The starting design is an 83-residue minibinder that lays its β-sheet against helices and loops of a bacterial CRISPR-associated protein. All structures and binding outcomes here are computed, with none measured at the bench.

Target sequence: MNLDWLEGFADPYLKTPFGQGVFLGGIILGMVAKYQVNNDDDIDSAPMFKQIMFGKMQRRDLLRHLSRVPELLRAYDIPYNFYVQQLARKAGDLLLQGSGEMGVDGNFVFSVAFLNASEYFWRIFGRPEEEKLEDEERGE

Starting binder: MEIDVYIYLKKMKKGFILLIRKGEEFSMLRIPTFEEAKEAVEEILEENEIVVASLSLSDEEVDKKLEELEDLIKERGKVEIIN

Folding the sequences together gives this model.
Amino acid sequence: MNLDWLEGFADPYLKTPFGQGVFLGGIILGMVAKYQVNNDDDIDSAPMFKQIMFGKMQRRDLLRHLSRVPELLRAYDIPYNFYVQQLARKAGDLLLQGSGEMGVDGNFVFSVAFLNASEYFWRIFGRPEEEKLEDEERGE
Amino acid sequence: MEIDVYIYLKKMKKGFILLIRKGEEFSMLRIPTFEEAKEAVEEILEENEIVVASLSLSDEEVDKKLEELEDLIKERGKVEIIN
Repeated sequence: MNLDWLEGFADPYLKTPFGQGVFLGGIILGMVAKYQVNNDDDIDSAPMFKQIMFGKMQRRDLLRHLSRVPELLRAYDIPYNFYVQQLARKAGDLLLQGSGEMGVDGNFVFSVAFLNASEYFWRIFGRPEEEKLEDEERGE
Repeated sequence: MEIDVYIYLKKMKKGFILLIRKGEEFSMLRIPTFEEAKEAVEEILEENEIVVASLSLSDEEVDKKLEELEDLIKERGKVEIIN
């Protein structure tokens, strides 16, 4: 699990533990959205995308969505359960370290992470060859 | 250096999503065409002094339109962009 590249972002919010937790939460939920849609559809048609109040999420909303991830991984037969669970554990640890709140800063970071989740997920864990072929078919 | 605005532009299969964070405001816009997305980004670059901009790129999804927009941001942007 490689998170050192987060230091490359200009946004100072991503230099805080809570901000990194929000960002990882976005990656996790964006991966769920990726597997909820067909190759021909954009992720804004995913149930996960439609359930999120982009711009208005609070800490409790993020935690509520993250608590449902194990169920969603099973329901949509999402691969890489082990990696997603590792990432969810790390995100939970970071989100609980402080009294942070999402606000405008957190909602922006969350949304960026959500929309680019597959790229960031594999930047963290390393992309296998089979997954590169699948991503090409989805156009991601 | 004080950052005036953050933007993120995601190329979708159809159209684009533009995220804008300025001050206490957050916007998520669904933009149907590249020309409209380019105009929106150009306006932000002209109206703000220090902009942090990011584009969604991957090894499998290099697109000529995104490269053109990336070049525009580098040419006209005042602060570094792209993760």

The binder's Tyr8, Ile17, Leu19 and Phe26 cover a largely hydrophobic target patch around Phe54, Phe108, Val112 and Leu115. At the edges, binder Arg21 pairs with target Asp11 and Asp105, and binder Arg30 with target Asp42 and Asp44.

Each trial alters the incumbent, the best binder so far, and its replacements are kept only if the prediction improves.

## Trial 1

What happens to predicted binding with lysine in place of Tyr6, glutamine in place of Leu19, methionine in place of Arg30 and tryptophan in place of Glu60?

Predicted binding is greatly reduced. Gln19 loses target Phe108 and Val112, and Met30 gives up both salt bridges. Lys6 pairs with target Asp11 and Asp105, apparently too little compensation, while Trp60 makes no lasting contact.

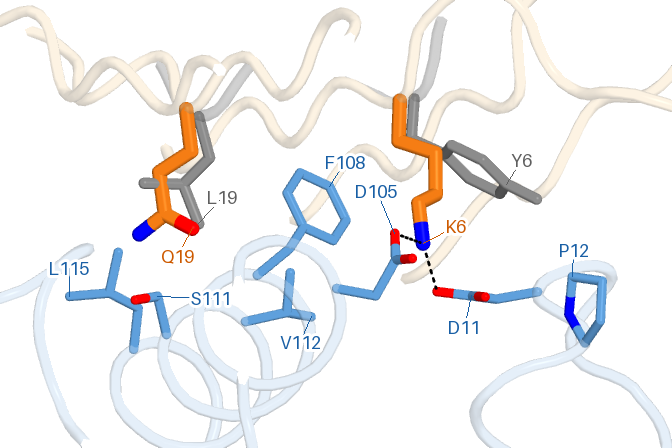
Glutamine in place of Leu19 and lysine in place of Tyr6 near target Asp11, Asp105 and Phe108, with old side chains gray, new ones orange and target residues blue. Throughout, dashed lines are the polar contacts of just the one model drawn; a bond that most other predictions lack is treated as absent in the text.

## Trial 2

With methionine in place of Leu19 and isoleucine in place of Phe26, is the binder expected to be stronger or weaker?

Weaker, by prediction. Met19 lets go of target Val112 and Leu115. Ile26 reaches target Val104 but loses Phe54 and Ser111, perhaps for want of a broad aromatic ring.

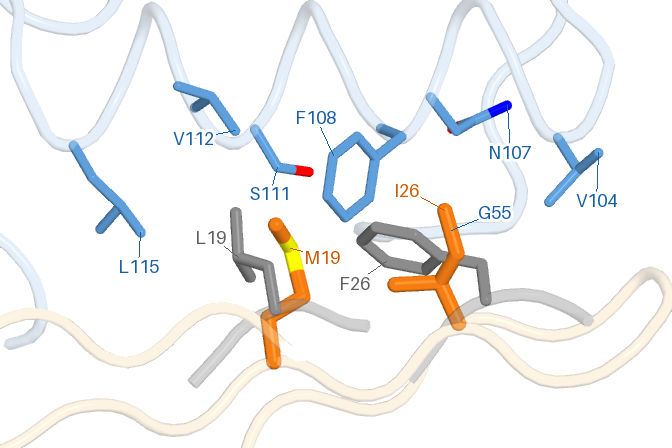
Isoleucine in place of Phe26 and methionine in place of Leu19 near target Gly55, Phe108 and Ser111.

## Trial 3

In which direction do proline in place of Tyr6 and tryptophan in place of Met28 push computed binding?

Downward, in the model. Trp28 adds target Phe49, Ser111 and Leu115, but Pro6 and Arg21 both lose target Asp11. Proline lacks a backbone amide hydrogen and may disturb the first strand.

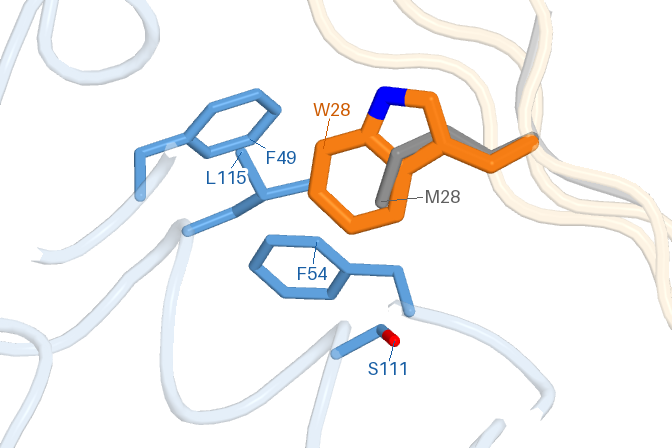
Tryptophan in place of Met28 among target Phe49, Phe54, Ser111 and Leu115.

## Trial 4

Are alanine in place of Tyr6 and valine in place of Leu19 neutral for modelled binding?

Yes, they are predicted to be about neutral. Each smaller side chain keeps only target Phe108, while binder Lys10 gains a hydrogen bond to target Asn116. Full coverage from these two positions seems dispensable.

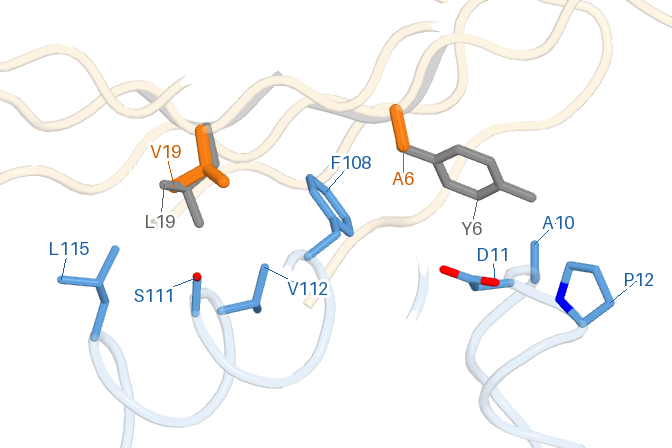
Valine in place of Leu19 and alanine in place of Tyr6 near target Phe108.

## Trial 5

Are alanine in place of Tyr8, lysine in place of Arg30, leucine in place of Glu70 and glutamate in place of Lys78 positive, negative or null for predicted affinity?

Positive, the model suggests, and all four enter the incumbent. Ala8 gives up most of tyrosine's hydrophobic packing, Lys30 keeps only the bridge to target Asp44, Leu70 makes no stable contact and Glu78 grazes target Ala10.

Elsewhere, binder Lys10 gains a salt bridge to target Glu119, and binder Ser56 a hydrogen bond to target Asn116. Removing the ring may let the sheet settle differently, but no replacement can be credited alone.

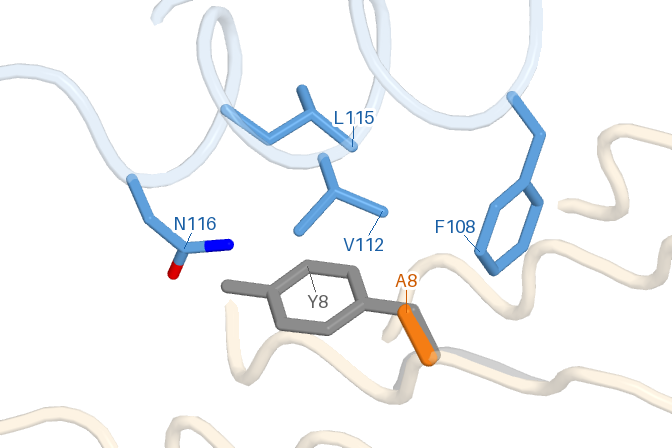
Alanine in place of Tyr8 near target Phe108, Val112, Leu115 and Asn116.

## Trial 6

Is the design predicted to bind less well with valine in place of Ile17, asparagine in place of Arg21, tryptophan in place of Phe26 and tyrosine in place of Ile82?

Yes, far less well in the prediction. Val17 still touches target Leu115, but Asn21 trades the Asp105 salt bridge for a hydrogen bond, and Trp26 loses target Phe108. Tyr82 leaves target Asn116, Glu119 and Tyr120 for Phe9, while binder Glu80 loses target Tyr120 and Arg123.

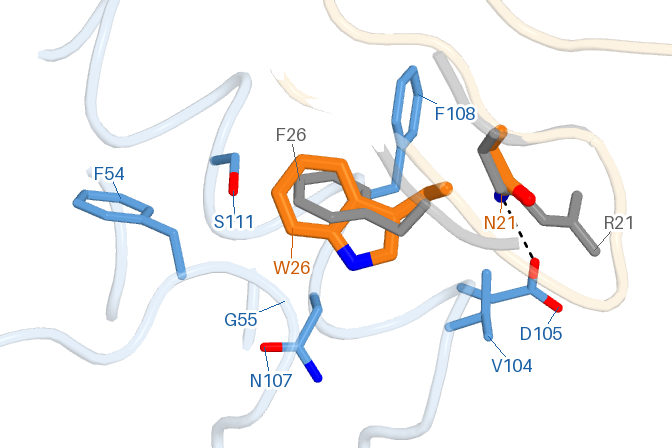
Tryptophan in place of Phe26 and asparagine in place of Arg21 near target Phe54, Asp105 and Phe108.

## Trial 7

What follows from arginine in place of Lys14, leucine in place of Arg21, arginine in place of Glu80 and lysine in place of Ile81?

Modelled binding falls sharply, and the binder shifts. Uncharged Leu21 cannot pair with target Asp105, and Arg80 abandons target Tyr120 and Arg123 for Asp11. Arg14 gains a bridge to target Asp41, seemingly not enough, and Lys81 has no lasting contact.

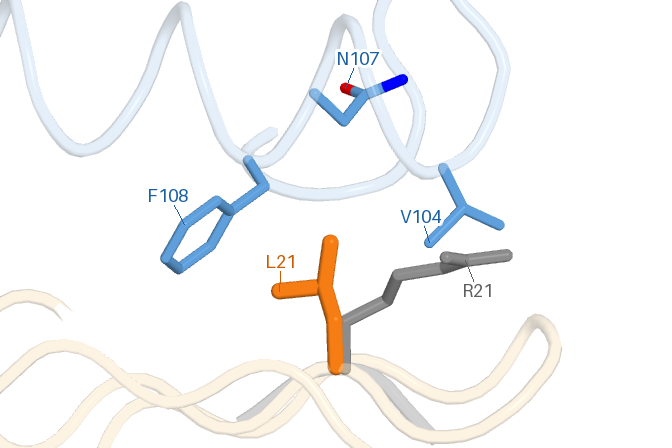
Leucine in place of Arg21 near target Val104, Asn107 and Phe108, with the old binder overlaid on the new pose.

## Trial 8

Are histidine in place of Lys14, serine in place of Ile17, alanine in place of Ser56 and methionine in place of Ile82 expected to make a stronger or weaker binder?

A weaker one is predicted. His14 preserves the backbone bond to target Asp42, but small, polar Ser17 only brushes target Leu115. Ala56 has no hydroxyl for target Asn116, and Met82 keeps target Tyr120 while losing Asn116 and Glu119.

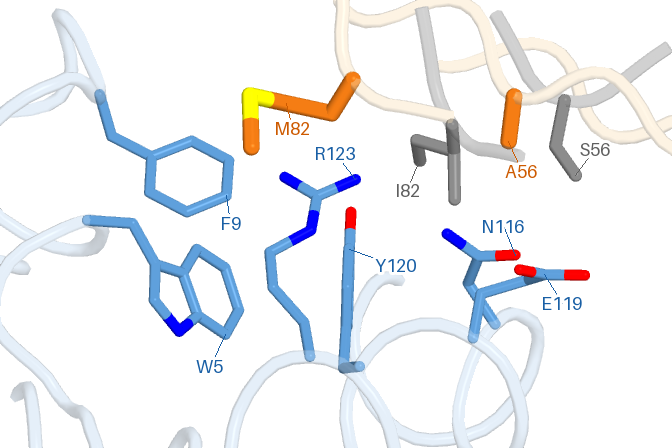
Methionine in place of Ile82 and alanine in place of Ser56 near target Phe9, Asn116 and Tyr120.

## Trial 9

Which way does predicted binding move with tyrosine in place of Arg21 and alanine in place of Ser56?

Down, as computed, with a shifted pose. Tyr21 hydrogen-bonds to target Ser111 and the Phe54 backbone but forfeits the Asp105 salt bridge. Ala56 again drops the bond to target Asn116, so either loss could matter.

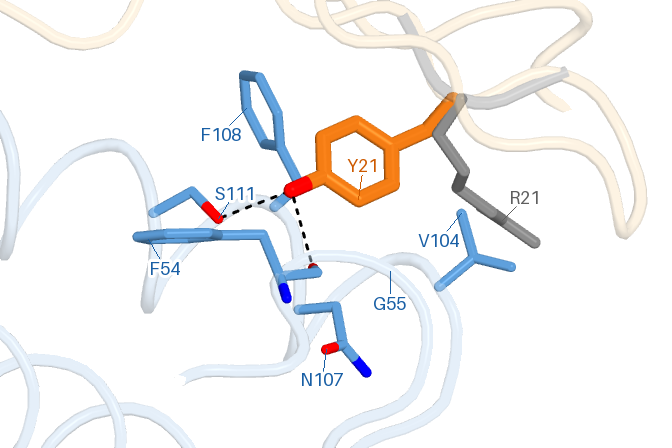
Tyrosine in place of Arg21 near target Phe54, Phe108 and Ser111, with the old binder overlaid on the new pose.

## Trial 10

Is it neutral to put leucine in place of Lys10, lysine in place of Met12, histidine in place of Lys30 and glutamine in place of Glu80?

No, it is expected to be detrimental. Salt bridges to target Glu119, Asp44 and Arg123 vanish at binder positions 10, 30 and 80, respectively. Lys12 picks up target Asp44, but the net loss of charge pairing plausibly costs predicted affinity.

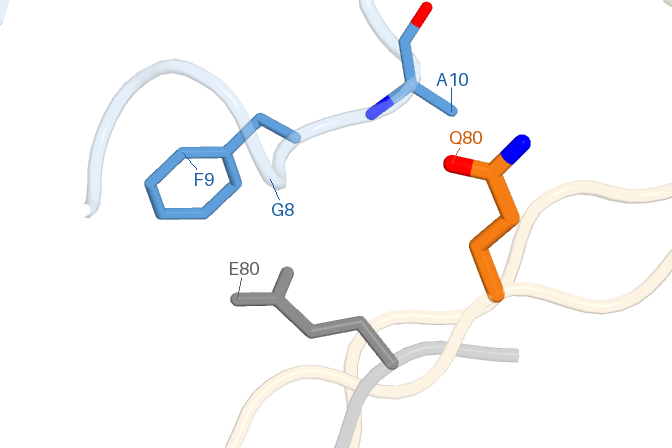
Glutamine in place of Glu80 near target Phe9 and Ala10, with the old binder overlaid on the new pose.

## Trial 11

How do histidine in place of Leu19, methionine in place of Glu24, leucine in place of Glu80 and threonine in place of Ile81 rate for computed affinity?

Strongly negative, by prediction. His19 brings a polar ring into the hydrophobic patch and loses target Val112. Leu80 keeps target Phe9 but cannot bond to Tyr120 or Arg123. Positions 24 and 81 remain marginal contacts.

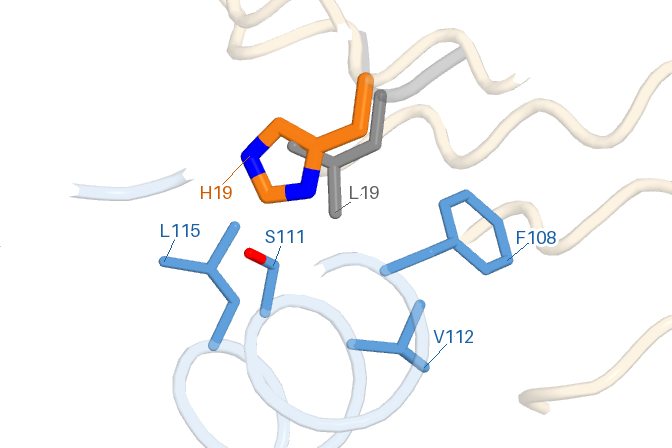
Histidine in place of Leu19 beside target Phe108, Ser111, Val112 and Leu115.

## Trial 12

With arginine in place of Glu80 and methionine in place of Ile81, is the variant predicted to bind less well than the incumbent?

Yes, less well in the model. Arg80 touches only target Ala10, giving up Phe9, Tyr120 and Arg123. Position 81 had little contact to lose, so reversing the charge opposite target Arg123 is the likelier cause.

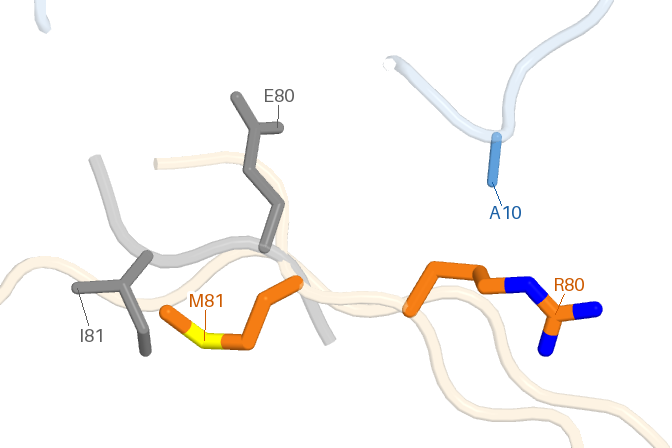
Arginine in place of Glu80 and methionine in place of Ile81 near target Ala10, with the old binder overlaid on the new pose.

## Trial 13

What are phenylalanine in place of Leu19 and lysine in place of Arg21 expected to do to binding?

They reduce predicted binding. Phe19 exchanges target Val112 for Phe54, and Lys21 bridges to both target Asp105 and Asp11. These contacts look reasonable and leave the decline unexplained.

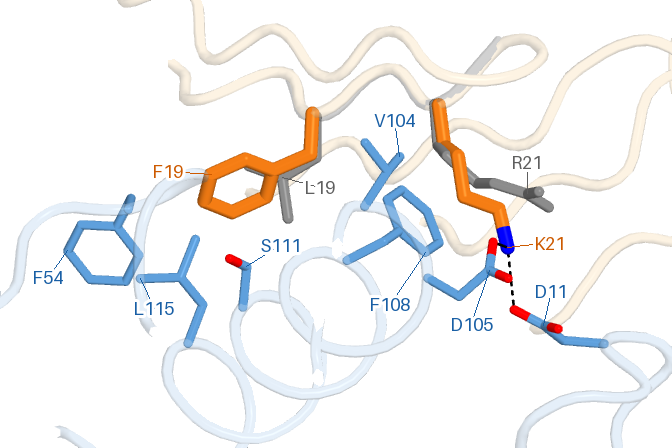
Lysine in place of Arg21 and phenylalanine in place of Leu19 near target Asp11, Phe54, Asp105 and Phe108.

## Trial 14

Is the binder predicted to be stronger or weaker with proline in place of Phe26 and aspartate in place of Met28?

Much weaker, as modelled, and its pose changes. Both positions lose target Phe54, and Pro26 also loses Asn107, Phe108 and Ser111. A strand-disrupting proline and a charge facing hydrophobic surface are both plausible causes.

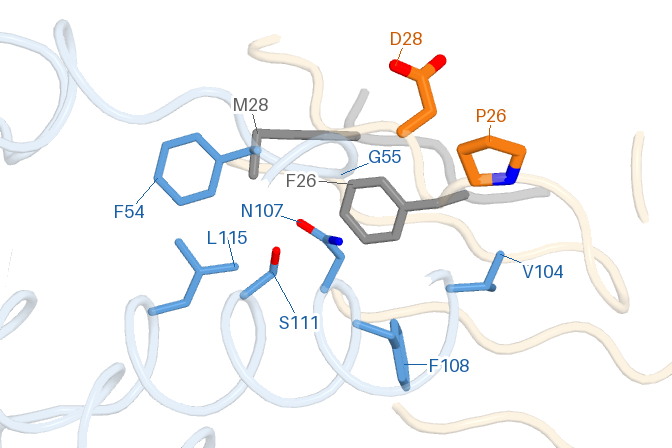
Proline in place of Phe26 and aspartate in place of Met28 near target Phe54, Gly55 and Phe108.

## Trial 15

In which direction do arginine in place of Lys11 and valine in place of Lys65 push modelled binding?

Upward, by prediction, and both join the incumbent. Neither position holds a contact with the target before or after, so the contacts offer no explanation.

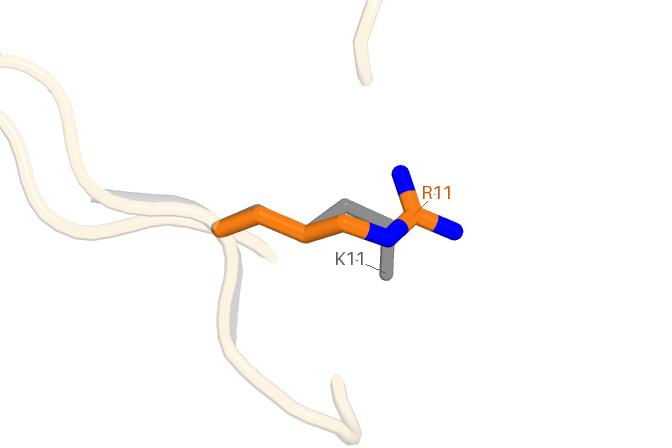
Arginine in place of Lys11, with no target residue close enough to draw.

## Trial 16

Are methionine in place of Leu19 and arginine in place of Lys30 neutral for computed binding?

Yes, predicted binding is about unchanged, and the incumbent stays. Met19 keeps all of leucine's partners, and Arg30 adds a bridge to target Asp42 without evident benefit. This points toward Ile26 as the liability in trial 2, although the background differs.

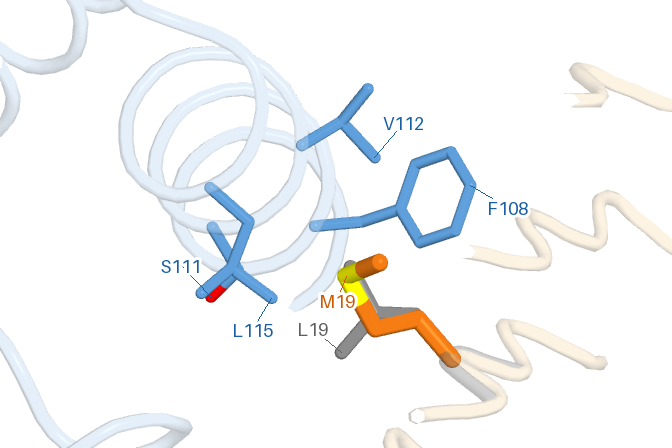
Methionine in place of Leu19 against target Phe108, Ser111, Val112 and Leu115.

## What the target wants

The best design comes from trial 15 and carries Ala8, Arg11, Lys30, Val65, Leu70 and Glu78. It is predicted to bind far better than the start, with a confidently modelled interface.

Final binder: MEIDVYIALKRMKKGFILLIRKGEEFSMLKIPTFEEAKEAVEEILEENEIVVASLSLSDEEVDKVLEELLDLIKERGEVEIIN

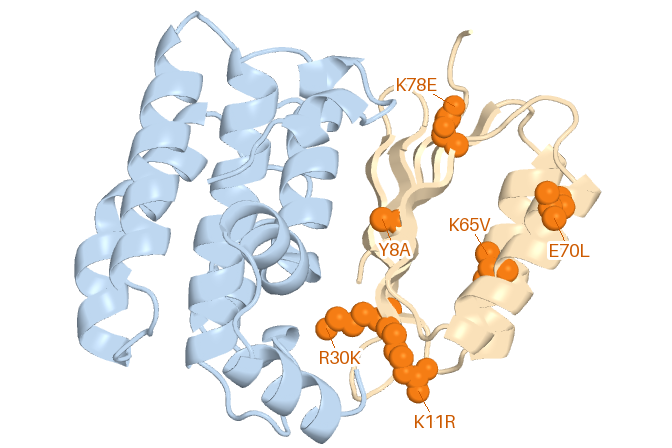
The final complex, with the target pale blue, the binder pale orange and side chains that differ from the start as orange spheres.

The predictions favor a hydrophobic centre: binder Phe26 and Met28 against target Phe54, Ile17 against target Leu115, and leucine, methionine or perhaps valine at 19 against target Phe108. A small alanine suffices at position 8.

Around it, they favor binder Arg21 for target Asp105, lysine or arginine at 30 for target Asp44, Lys10 for target Glu119, and Glu80 for target Tyr120 and Arg123. Binder Ser56 and Ile82 engage target Asn116, while the backbone at 13 and 14 holds target Asp42.

They disfavor strand prolines, polar or ring-bearing residues at 19, and replacing Arg21, Phe26 or Glu80. Because the replacements always came in groups, each preference remains an inference.